# Side-chain edits in a minibinder against a halobacterial DNA-repair methyltransferase

The target is methylated-DNA--[protein]-cysteine S-methyltransferase from Halobacteria, or possibly one domain of it. Enzymes of this family repair DNA by transferring a methyl group from a damaged base to one of their own cysteines.

Target sequence: MQISIFGRDREIAASRIDAEPETIREQLREYEAGERTAFDLGIEYPDDFTGQVMQAMAEIPAGETRTYGDIARDLESAPIAVGQACGRNPVPIIVPCHRIVGVDSLTGYGGGLDLKRELLEHEGAVIPGEST

The site on the target combines helical residues (Phe49, Gln52, Tyr68, Leu75 and most of Pro79 to Arg88) with loop residues (Glu76 to Ala78 and most of Asp104 to Gly110). The binder is a helical miniprotein of 93 residues, which initially has no reliably predicted position on the target.

Starting design: SRELFRAFLRWQENLPEENYVGRTEQQYLDIFRALLAMLENAGELTPEERDLARKYAEALRKALGPAGEEVARRPPISEEEFREIFERLRRQQ

Predicted starting complex, target first:
């Protein structure tokens, strides 16, 4: 399923979302408009390490971030493995891999760093390596 | 050799965080292959270096799933292959 957010197209695995495409698109529109910060959508997480990291991401509120090291410590893993799982996230935006950042930088993002920055700024999060 | 393994481990510890997520599946597999070769030669490592390599290898094995199990089933790569992988990974950062 292709979605549009802040004028950029992203692919999401609609088969992992227990909702009609119309409901998914409406909640994304509401998020973009600032009318919601959390999604009310049932997610079927992969039954592997990627799914474990996605569940940890889902606990990060809008306006907050975590580091790859923070997630790695919680999962008794390593930051590089968390980064690999972030890149494999089949449900970006809705499962907020953009809220995992480096200590001093945004690091990578499948939708590009401009989109990652825009998502975090939209949520009111502090961007690593920027002074306000 | 010991110097080569230490150089790789130190390179891993000093990777900029921006490189944790920007790698291909093949690059993650190559890092895992390198770690397994180091552990095969663990007698050349300090206890701390061995523990760190083991931690990273186990984390990647878990993250890579079936592809990681396939790599783990094969004989460890040679020192020459290790050197080639390390040079390739450094060019890609």
């Amino acid at each position: 399923m292709q979605i549009s957010i802040f004028g950029r197209d992203r692919e999401i695995a609609a088969s992992r979302i227990d909702a009609e495409p119309e409901t998914i698109r409406e909640q994304l529109r509401e998020y973009e408009a600032g009318e919601r910060t959390a999604f009310d959508l049932g997610i079927e997480y992969p039954d592997d390490f990627t799914g474990q990291v996605m569940q940890a991401m889902a606990e990060i509120p809008a306006g907050e971030t975590r580091t790859y090291g923070d997630i790695a410590r919680d999962l008794e893993s390593a930051p590089i493995a968390v980064g690999q799982a972030c890149g494999r996230n089949p449900v970006p935006i809705i499962v907020p891999c953009h809220r995992i950042v480096g200590v001093d930088s945004l690091t990578g993002y499948g939708g590009g760093l401009d989109l990652k920055r825009e998502l975090l700024e939209h949520e009111g999060a502090v961007i690593p390596g920027e002074s306000t | 050799s010991r110097e080569l393994f230490r150089a790789f481990l130190r390179w891993q510890e000093n990777l900029p965080e921006e490189n944790y997520v920007g790698r291909t599946e093949q690059q993650y597999l190559d890092i895992f292959r390198a770690l397994l070769a180091m552990l095969e030669n663990a007698g050349e490592l300090t206890p701390e270096e061995r523990d760190l390599a083991r931690k990273y290898a186990e984390a990647l094995r878990k993250a890579l799933g079936p592809a990681g199990e396939e790599v783990a089933r094969r004989p460890p790569i040679s020192e020459e292959e290790f050197r080639e992988i390390f040079e390739r990974l450094r060019r890609q950062q």

All effects on binding described here are computed, as are the structures, and would need to be confirmed by experiment. Every edit is made in the binder, and each mutant is built from and compared with the running best.

## 1. Ile31→Val/Ala59→Phe

Computed binding goes down with Ile31→Val/Ala59→Phe. The edits trim a side chain in helix 2 and add an aromatic ring to helix 3. Neither this mutant nor the starting design docks convincingly, so contacts cannot explain the difference.

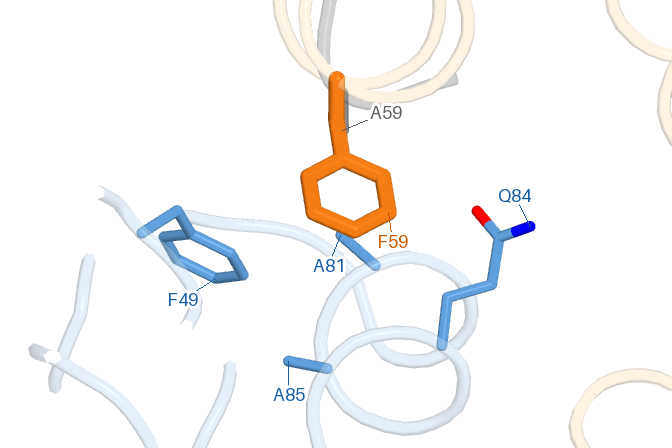
Ala59→Phe near target Phe49, Ala81 and Gln84, with the old binder laid onto the new pose (old side chain gray, new side chain orange, target residues blue). Dashes in these pictures mark polar contacts in a single prediction; the description keeps to bonds found in a majority of the models.

## 2. Glu18→Lys/Tyr28→Asn

Glu18→Lys/Tyr28→Asn also sends computed binding down. One edit reverses a charge in the loop before helix 2, and the other replaces a ring in that helix with a small amide. The binder's placement remains uncertain, leaving the cause open.

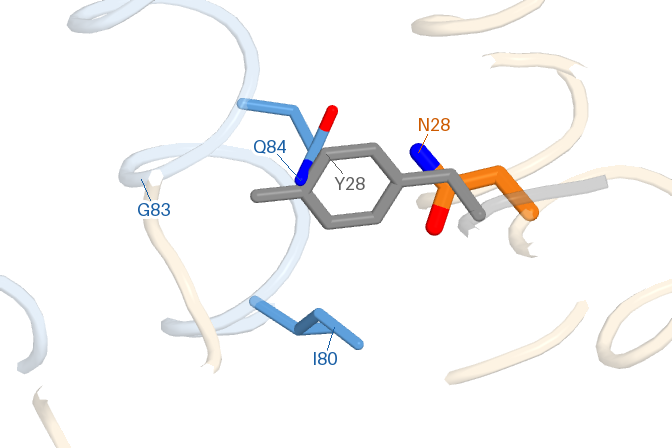
Tyr28→Asn beside target Ile80, Gly83 and Gln84.

## 3. Glu18→Ile/Tyr20→Phe/Ala59→Val

With Glu18→Ile/Tyr20→Phe/Ala59→Val, computed binding goes down. The loop loses a charge and a hydroxyl, while helix 3 gains a branched side chain. All three edits increase hydrophobicity, but no dependable interface emerges.

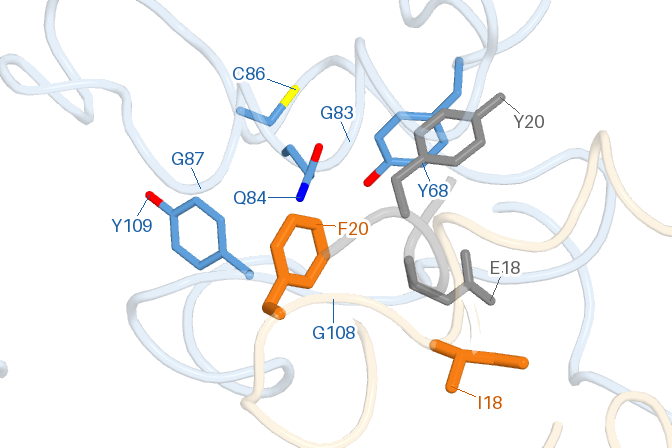
Tyr20→Phe and Glu18→Ile near target Tyr68, Gly83 and Tyr109, with the old binder laid onto the new pose.

## 4. Glu25→Ala/Ile31→Arg

Glu25→Ala/Ile31→Arg takes computed binding down. Helix 2 becomes more positive, losing an acid and exchanging a hydrophobic residue for a basic one. Without a trustworthy pose, the decline cannot be traced to any contact.

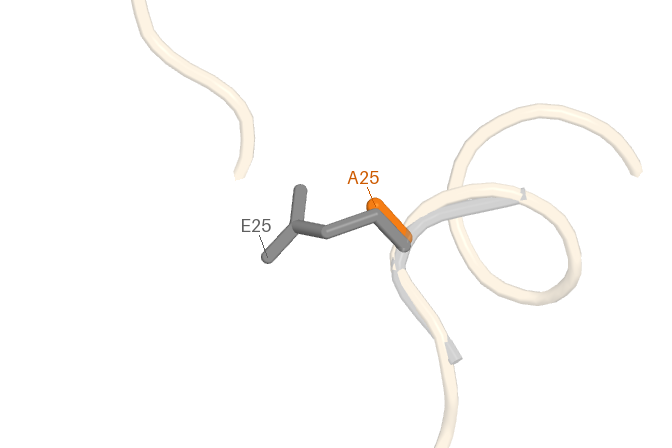
Glu25→Ala, with the old binder laid onto the new pose and no target residue close enough to draw.

## 5. Ile31→Phe/Ala63→Tyr

For Ile31→Phe/Ala63→Tyr, computed binding goes down. Adding aromatic bulk to helices 2 and 3 leaves the docking unresolved, with no reliable contacts to interpret. The starting design remains the running best.

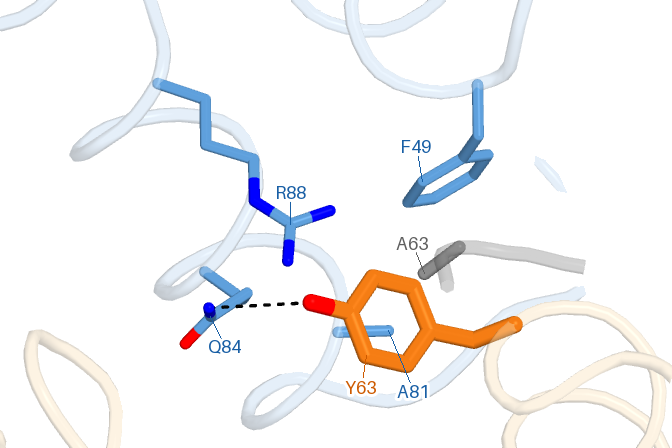
Ala63→Tyr among target Phe49, Ala81, Gln84 and Arg88.

## 6. Lys62→Val/Glu84→Arg

Computed binding goes up with Lys62→Val/Glu84→Arg, and this mutant becomes the running best. The binder now has a well-defined position. Val62, in helix 3, rests against target Phe49, while Arg84, in helix 5, makes no persistent contact with the target.

A hydrophobic side chain suits a phenyl ring, which makes Val62 a plausible source of the gain. The edits arrive together, however, and an indirect effect of Arg84 on the binder's charge or fold cannot be excluded.

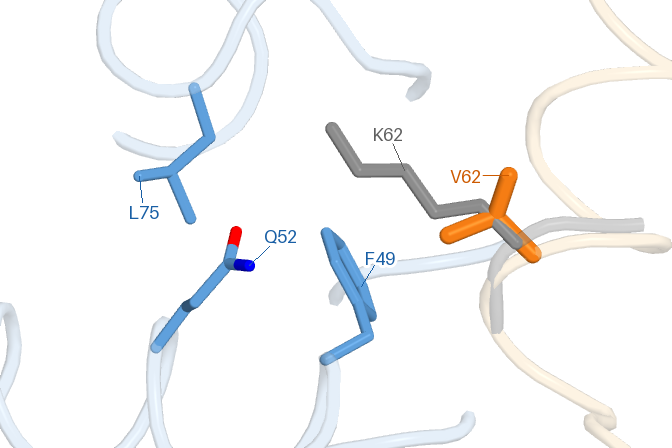
Lys62→Val beside target Phe49, Gln52 and Leu75.

## 7. Glu17→Asp/Glu18→Phe/Lys55→His

Glu17→Asp/Glu18→Phe/Lys55→His moves computed binding up, and all three edits are carried forward. In helix 3, Lys55 only grazes target Ser77, whereas His55 lies against it and hydrogen-bonds to its backbone. A compact ring with polar nitrogens appears well suited to this target loop.

The changes in the binder's loop look less favorable. Glu17 contacts target Tyr68 and Gly102, but Asp17 sits near the similarly charged target Asp104. Phe18 touches target Thr107 more lightly than Glu18 does. His55 thus offers the clearest explanation, although its contribution is not isolated.

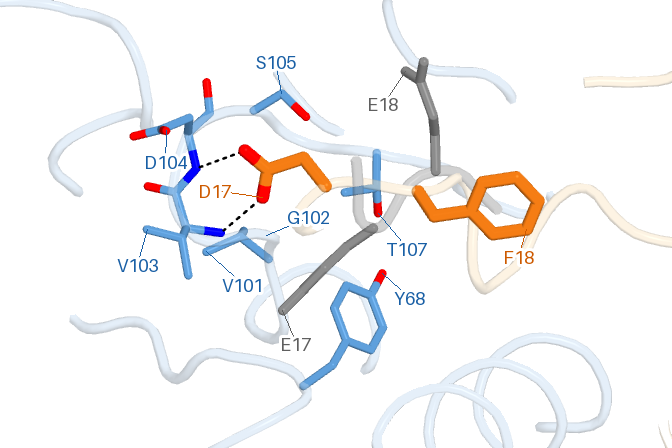
Glu17→Asp and Glu18→Phe near target Tyr68, Gly102, Asp104 and Thr107.

## 8. Asp17→Glu/Val21→Glu/His55→Lys

With Asp17→Glu/Val21→Glu/His55→Lys, computed binding goes down. The binder's loop residue Val21 nestles among target Tyr68, Gly83, Gly108 and Tyr109, and Glu21 retains only Tyr109. Rings and glycine backbone probably offer a carboxylate little compensation for shedding water. Lys55 also gives up the hydrogen bond to target Ser77. Either loss could outweigh any relief at position 17, where glutamate brushes target Thr107 and the close approach to target Asp104 disappears.

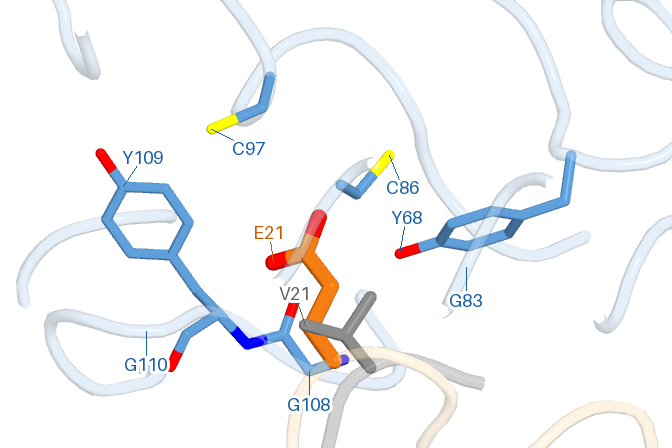
Val21→Glu among target Tyr68, Gly83, Gly108 and Tyr109.

## 9. Asn19→Gln/Ala59→Glu/Leu64→Phe

Asn19→Gln/Ala59→Glu/Leu64→Phe drives computed binding sharply down, and the binder can no longer be placed reliably. In the running best, loop residue Asn19 skims target Thr107 and Gly108. On helix 3, Ala59 fits against target Ser77 and Ala78, and Leu64 meets target Gln84. Every replacement is larger, so crowding is plausible, especially where a charged glutamate replaces a closely fitted methyl group.

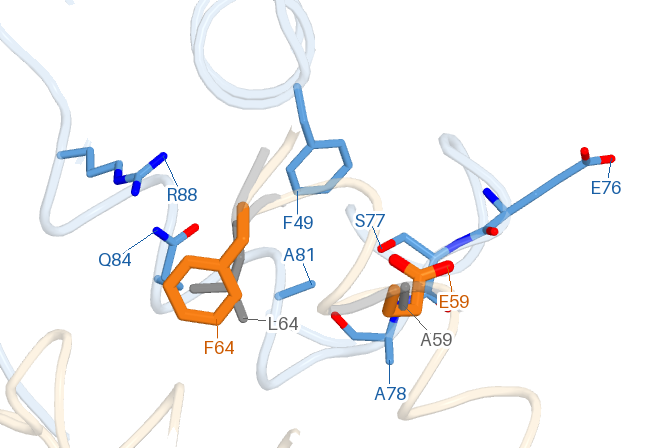
Ala59→Glu and Leu64→Phe near target Ser77, Ala78 and Gln84, with the mutant laid onto the earlier pose.

## 10. Val21→Arg/Tyr28→Thr

Computed binding goes down steeply with Val21→Arg/Tyr28→Thr, and the pose becomes uncertain. Arginine puts a long, charged chain where valine fits among the target's tyrosines and glycines. Threonine removes the helix 2 ring that covers target Ile80 and Gln84. Together with mutant 8, this suggests that position 21 suits neither charge, though other edits accompany both tests.

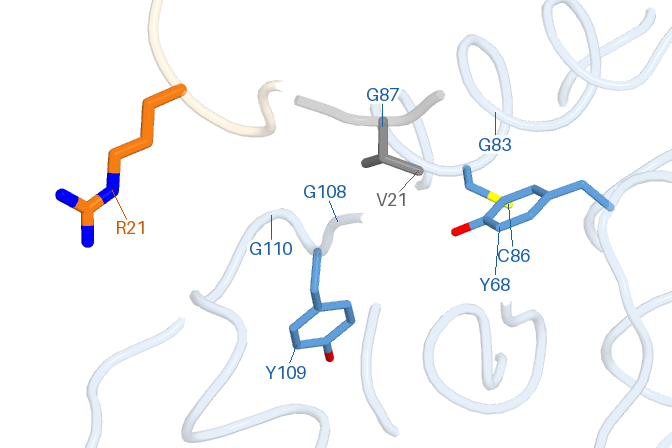
Val21→Arg near target Tyr68, Gly83, Gly108 and Tyr109, with the mutant laid onto the earlier pose.

## 11. Tyr20→Leu/Val62→Tyr

After Tyr20→Leu/Val62→Tyr, computed binding goes far down and no clear docking survives. Tyr20 in the binder's loop spans target Tyr68, Pro79 and Ile80, a surface that leucine may cover less well than a flat ring. At position 62, a rigid tyrosine may not fit where valine meets target Phe49. The two effects cannot be separated.

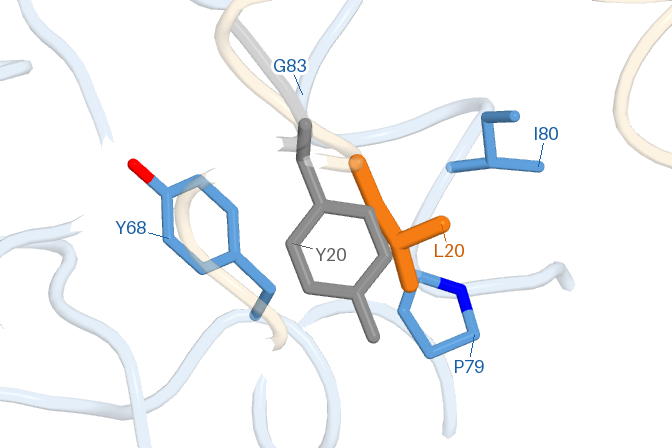
Tyr20→Leu beside target Tyr68, Pro79 and Ile80, with the mutant laid onto the earlier pose.

## 12. Glu25→Asn/Leu60→Phe

Glu25→Asn/Leu60→Phe brings computed binding down by a wide margin and leaves the interface undefined. Glu25, in helix 2, forms a salt bridge with target Arg88 that neutral asparagine cannot reproduce. Leu60, in helix 3, sits against target Ile80 and Ala81, where phenylalanine may be too broad. Lost charge pairing, poorer fit or both could be responsible.

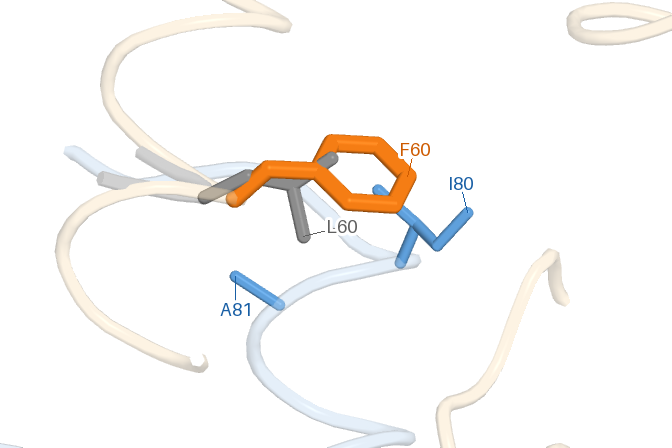
Leu60→Phe beside target Ile80 and Ala81, with the mutant laid onto the earlier pose.

## 13. Arg23→Tyr

With the single edit Arg23→Tyr, computed binding goes up, giving a new running best. Arg23, in the binder's loop, has no lasting partner on the target, but Tyr23 leans on target Ile80. Its ring probably helps by covering more of a hydrophobic side chain already contacted by binder Tyr20, Tyr28 and Leu60.

The gain comes despite losses elsewhere: Val21 parts from target Tyr109, and the backbone of Ala63 loses its hydrogen bond to target Arg88.

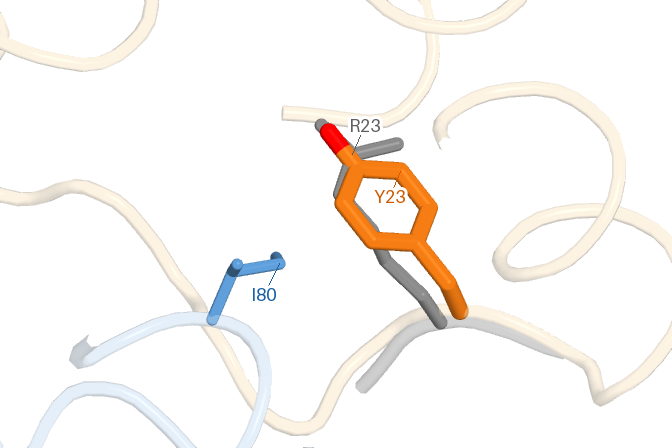
Arg23→Tyr next to target Ile80.

## 14. Glu25→Gln/Leu60→Tyr/Ala63→Ser

Computed binding goes down heavily for Glu25→Gln/Leu60→Tyr/Ala63→Ser, which has no dependable pose. In the running best, Glu25 hydrogen-bonds to target Gln84 and pairs with target Arg88. Glutamine can still form hydrogen bonds but lacks the charge. Tyrosine again puts a ring at position 60, and serine adds a hydroxyl where Ala63 meets the nonpolar target residues Phe49 and Ala81. As in mutant 12, positions 25 and 60 change together, so neither can be singled out.

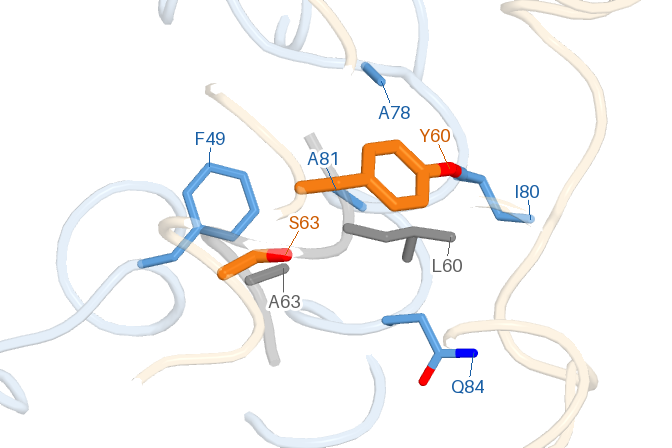
Ala63→Ser and Leu60→Tyr near target Phe49, Ile80 and Ala81.

## 15. Ala7→Glu/Val71→Ala

Ala7→Glu/Val71→Ala sends computed binding down. These positions, in helices 1 and 4, have no consistent target contact before or after editing. Binder Ala63 even regains its backbone hydrogen bond to target Arg88. The contacts do not explain the decline, which might arise within the binder's own fold.

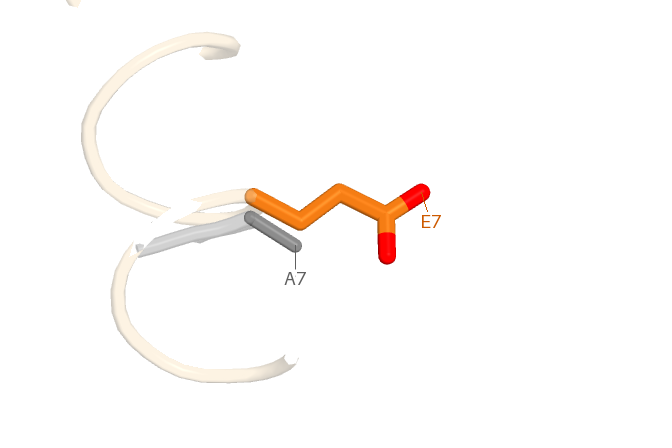
Ala7→Glu, with no target residue close enough to draw.

## 16. Gln12→Leu/Glu40→Ala

With Gln12→Leu/Glu40→Ala, computed binding goes down. In helix 1, Leu12 just reaches target Ile80, whereas Gln12 has no stable contact. Position 40, in helix 2, stays out of the interface. Meanwhile, binder Tyr23 loses its packing against target Ile80, so the mutant may be trading a useful contact for a marginal one.

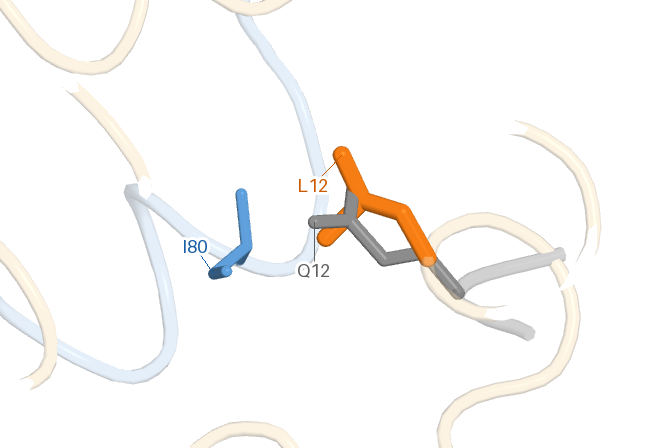
Gln12→Leu near target Ile80.

## 17. Met38→Ala/Val62→Arg

Met38→Ala/Val62→Arg takes computed binding up, and both edits enter the running best. Arg62 preserves valine's contact with target Phe49 and adds hydrogen bonds to target Gln52 and the backbone of target Leu75. Arginine's hydrocarbon stem can lie on a ring while its tip reaches polar partners, which probably explains the gain. Position 38, in helix 2, does not engage the target as either residue, although an indirect contribution remains possible.

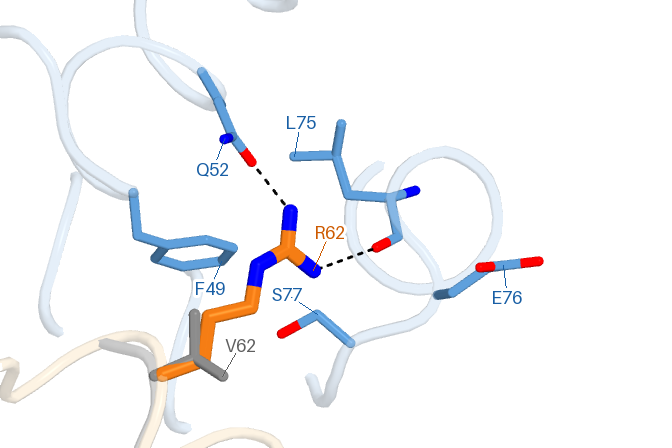
Val62→Arg beside target Phe49, Gln52 and Leu75.

## 18. Glu25→Trp/Tyr56→Asp/Arg62→Phe

For Glu25→Trp/Tyr56→Asp/Arg62→Phe, computed binding goes sharply down and the docking becomes unreliable. Tryptophan cannot form Glu25's salt bridge with target Arg88. Aspartate removes the helix 3 ring that lies over target Ala78 and Pro79, and phenylalanine cannot supply Arg62's side-chain hydrogen bonds. Any of these losses could contribute.

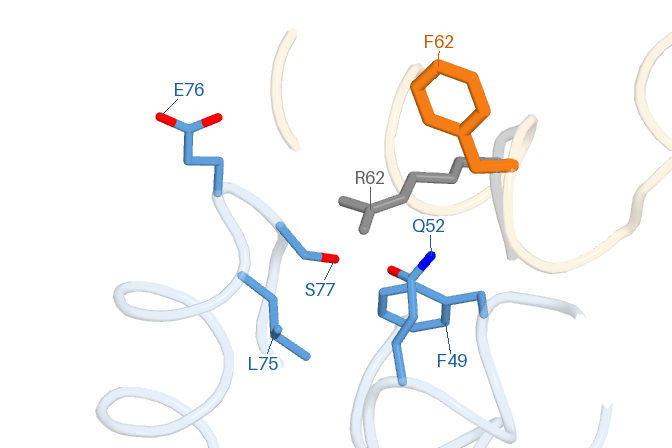
Arg62→Phe near target Phe49, Gln52 and Leu75, with the mutant laid onto the earlier pose.

## 19. Phe18→Glu

The reversion Phe18→Glu sends computed binding far down. Phe18 only brushes target Ile80 and Thr107, and Glu18 still grazes Thr107. Yet the binder shifts, and its Asn19 no longer rests on target Thr107. Such light contacts at position 18 do not account for so large an effect. Phenylalanine may instead help hold the loop in a shape that lets its neighbors engage.

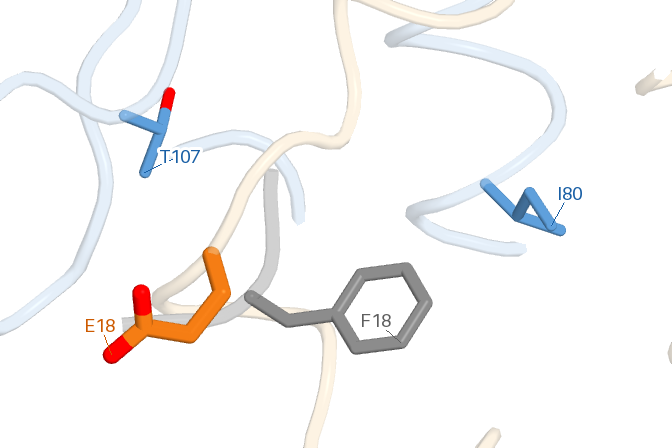
Phe18→Glu near target Ile80 and Thr107.

## The overall best design

Mutant 17 is the overall best, with a confidently predicted interface and computed binding far above that of the starting design. Relative to the start, it carries Glu17→Asp/Glu18→Phe/Arg23→Tyr/Met38→Ala/Lys55→His/Lys62→Arg/Glu84→Arg.

Final design: SRELFRAFLRWQENLPDFNYVGYTEQQYLDIFRALLAALENAGELTPEERDLARHYAEALRRALGPAGEEVARRPPISEEEFRRIFERLRRQQ

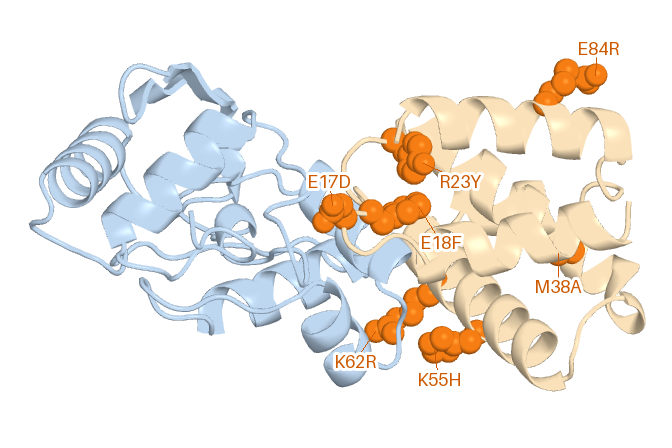
The whole final complex, with the target pale blue, the binder pale orange and side chains that differ from the start as orange spheres.

## What this target wants from a binder

The predictions favor hydrophobic cover around target Ile80, supplied by binder Tyr20, Tyr23, Tyr28, Ile31 and Leu60. In the binder's loop, compact, nonpolar Val21 fits among target Tyr68, Gly83, Gly108 and Tyr109, and Asn19 rests on target Thr107. Phe18 and Tyr23 have the most direct support, since each is tested by a single edit. The other preferences are inferred from contacts and combined edits.

Along helix 3, the models favor small side chains at positions 59 and 63, facing target Ser77, Ala78, Ala81 and Phe49, and a ring at 56 over target Ala78 and Pro79. Polar residues complete the interface: Glu25 pairs with target Gln84 and Arg88, His55 bonds to the backbone of target Ser77, and Arg62 reaches across target Phe49 to Gln52 and the Leu75 backbone.

The predictions argue against glutamate at binder position 18 and, less directly, against charge at 21, added bulk at 59, 60 or 63, and aromatic rings at 62. They likewise disfavor combinations that remove the acid at 25 or the tyrosines at 20, 28 and 56.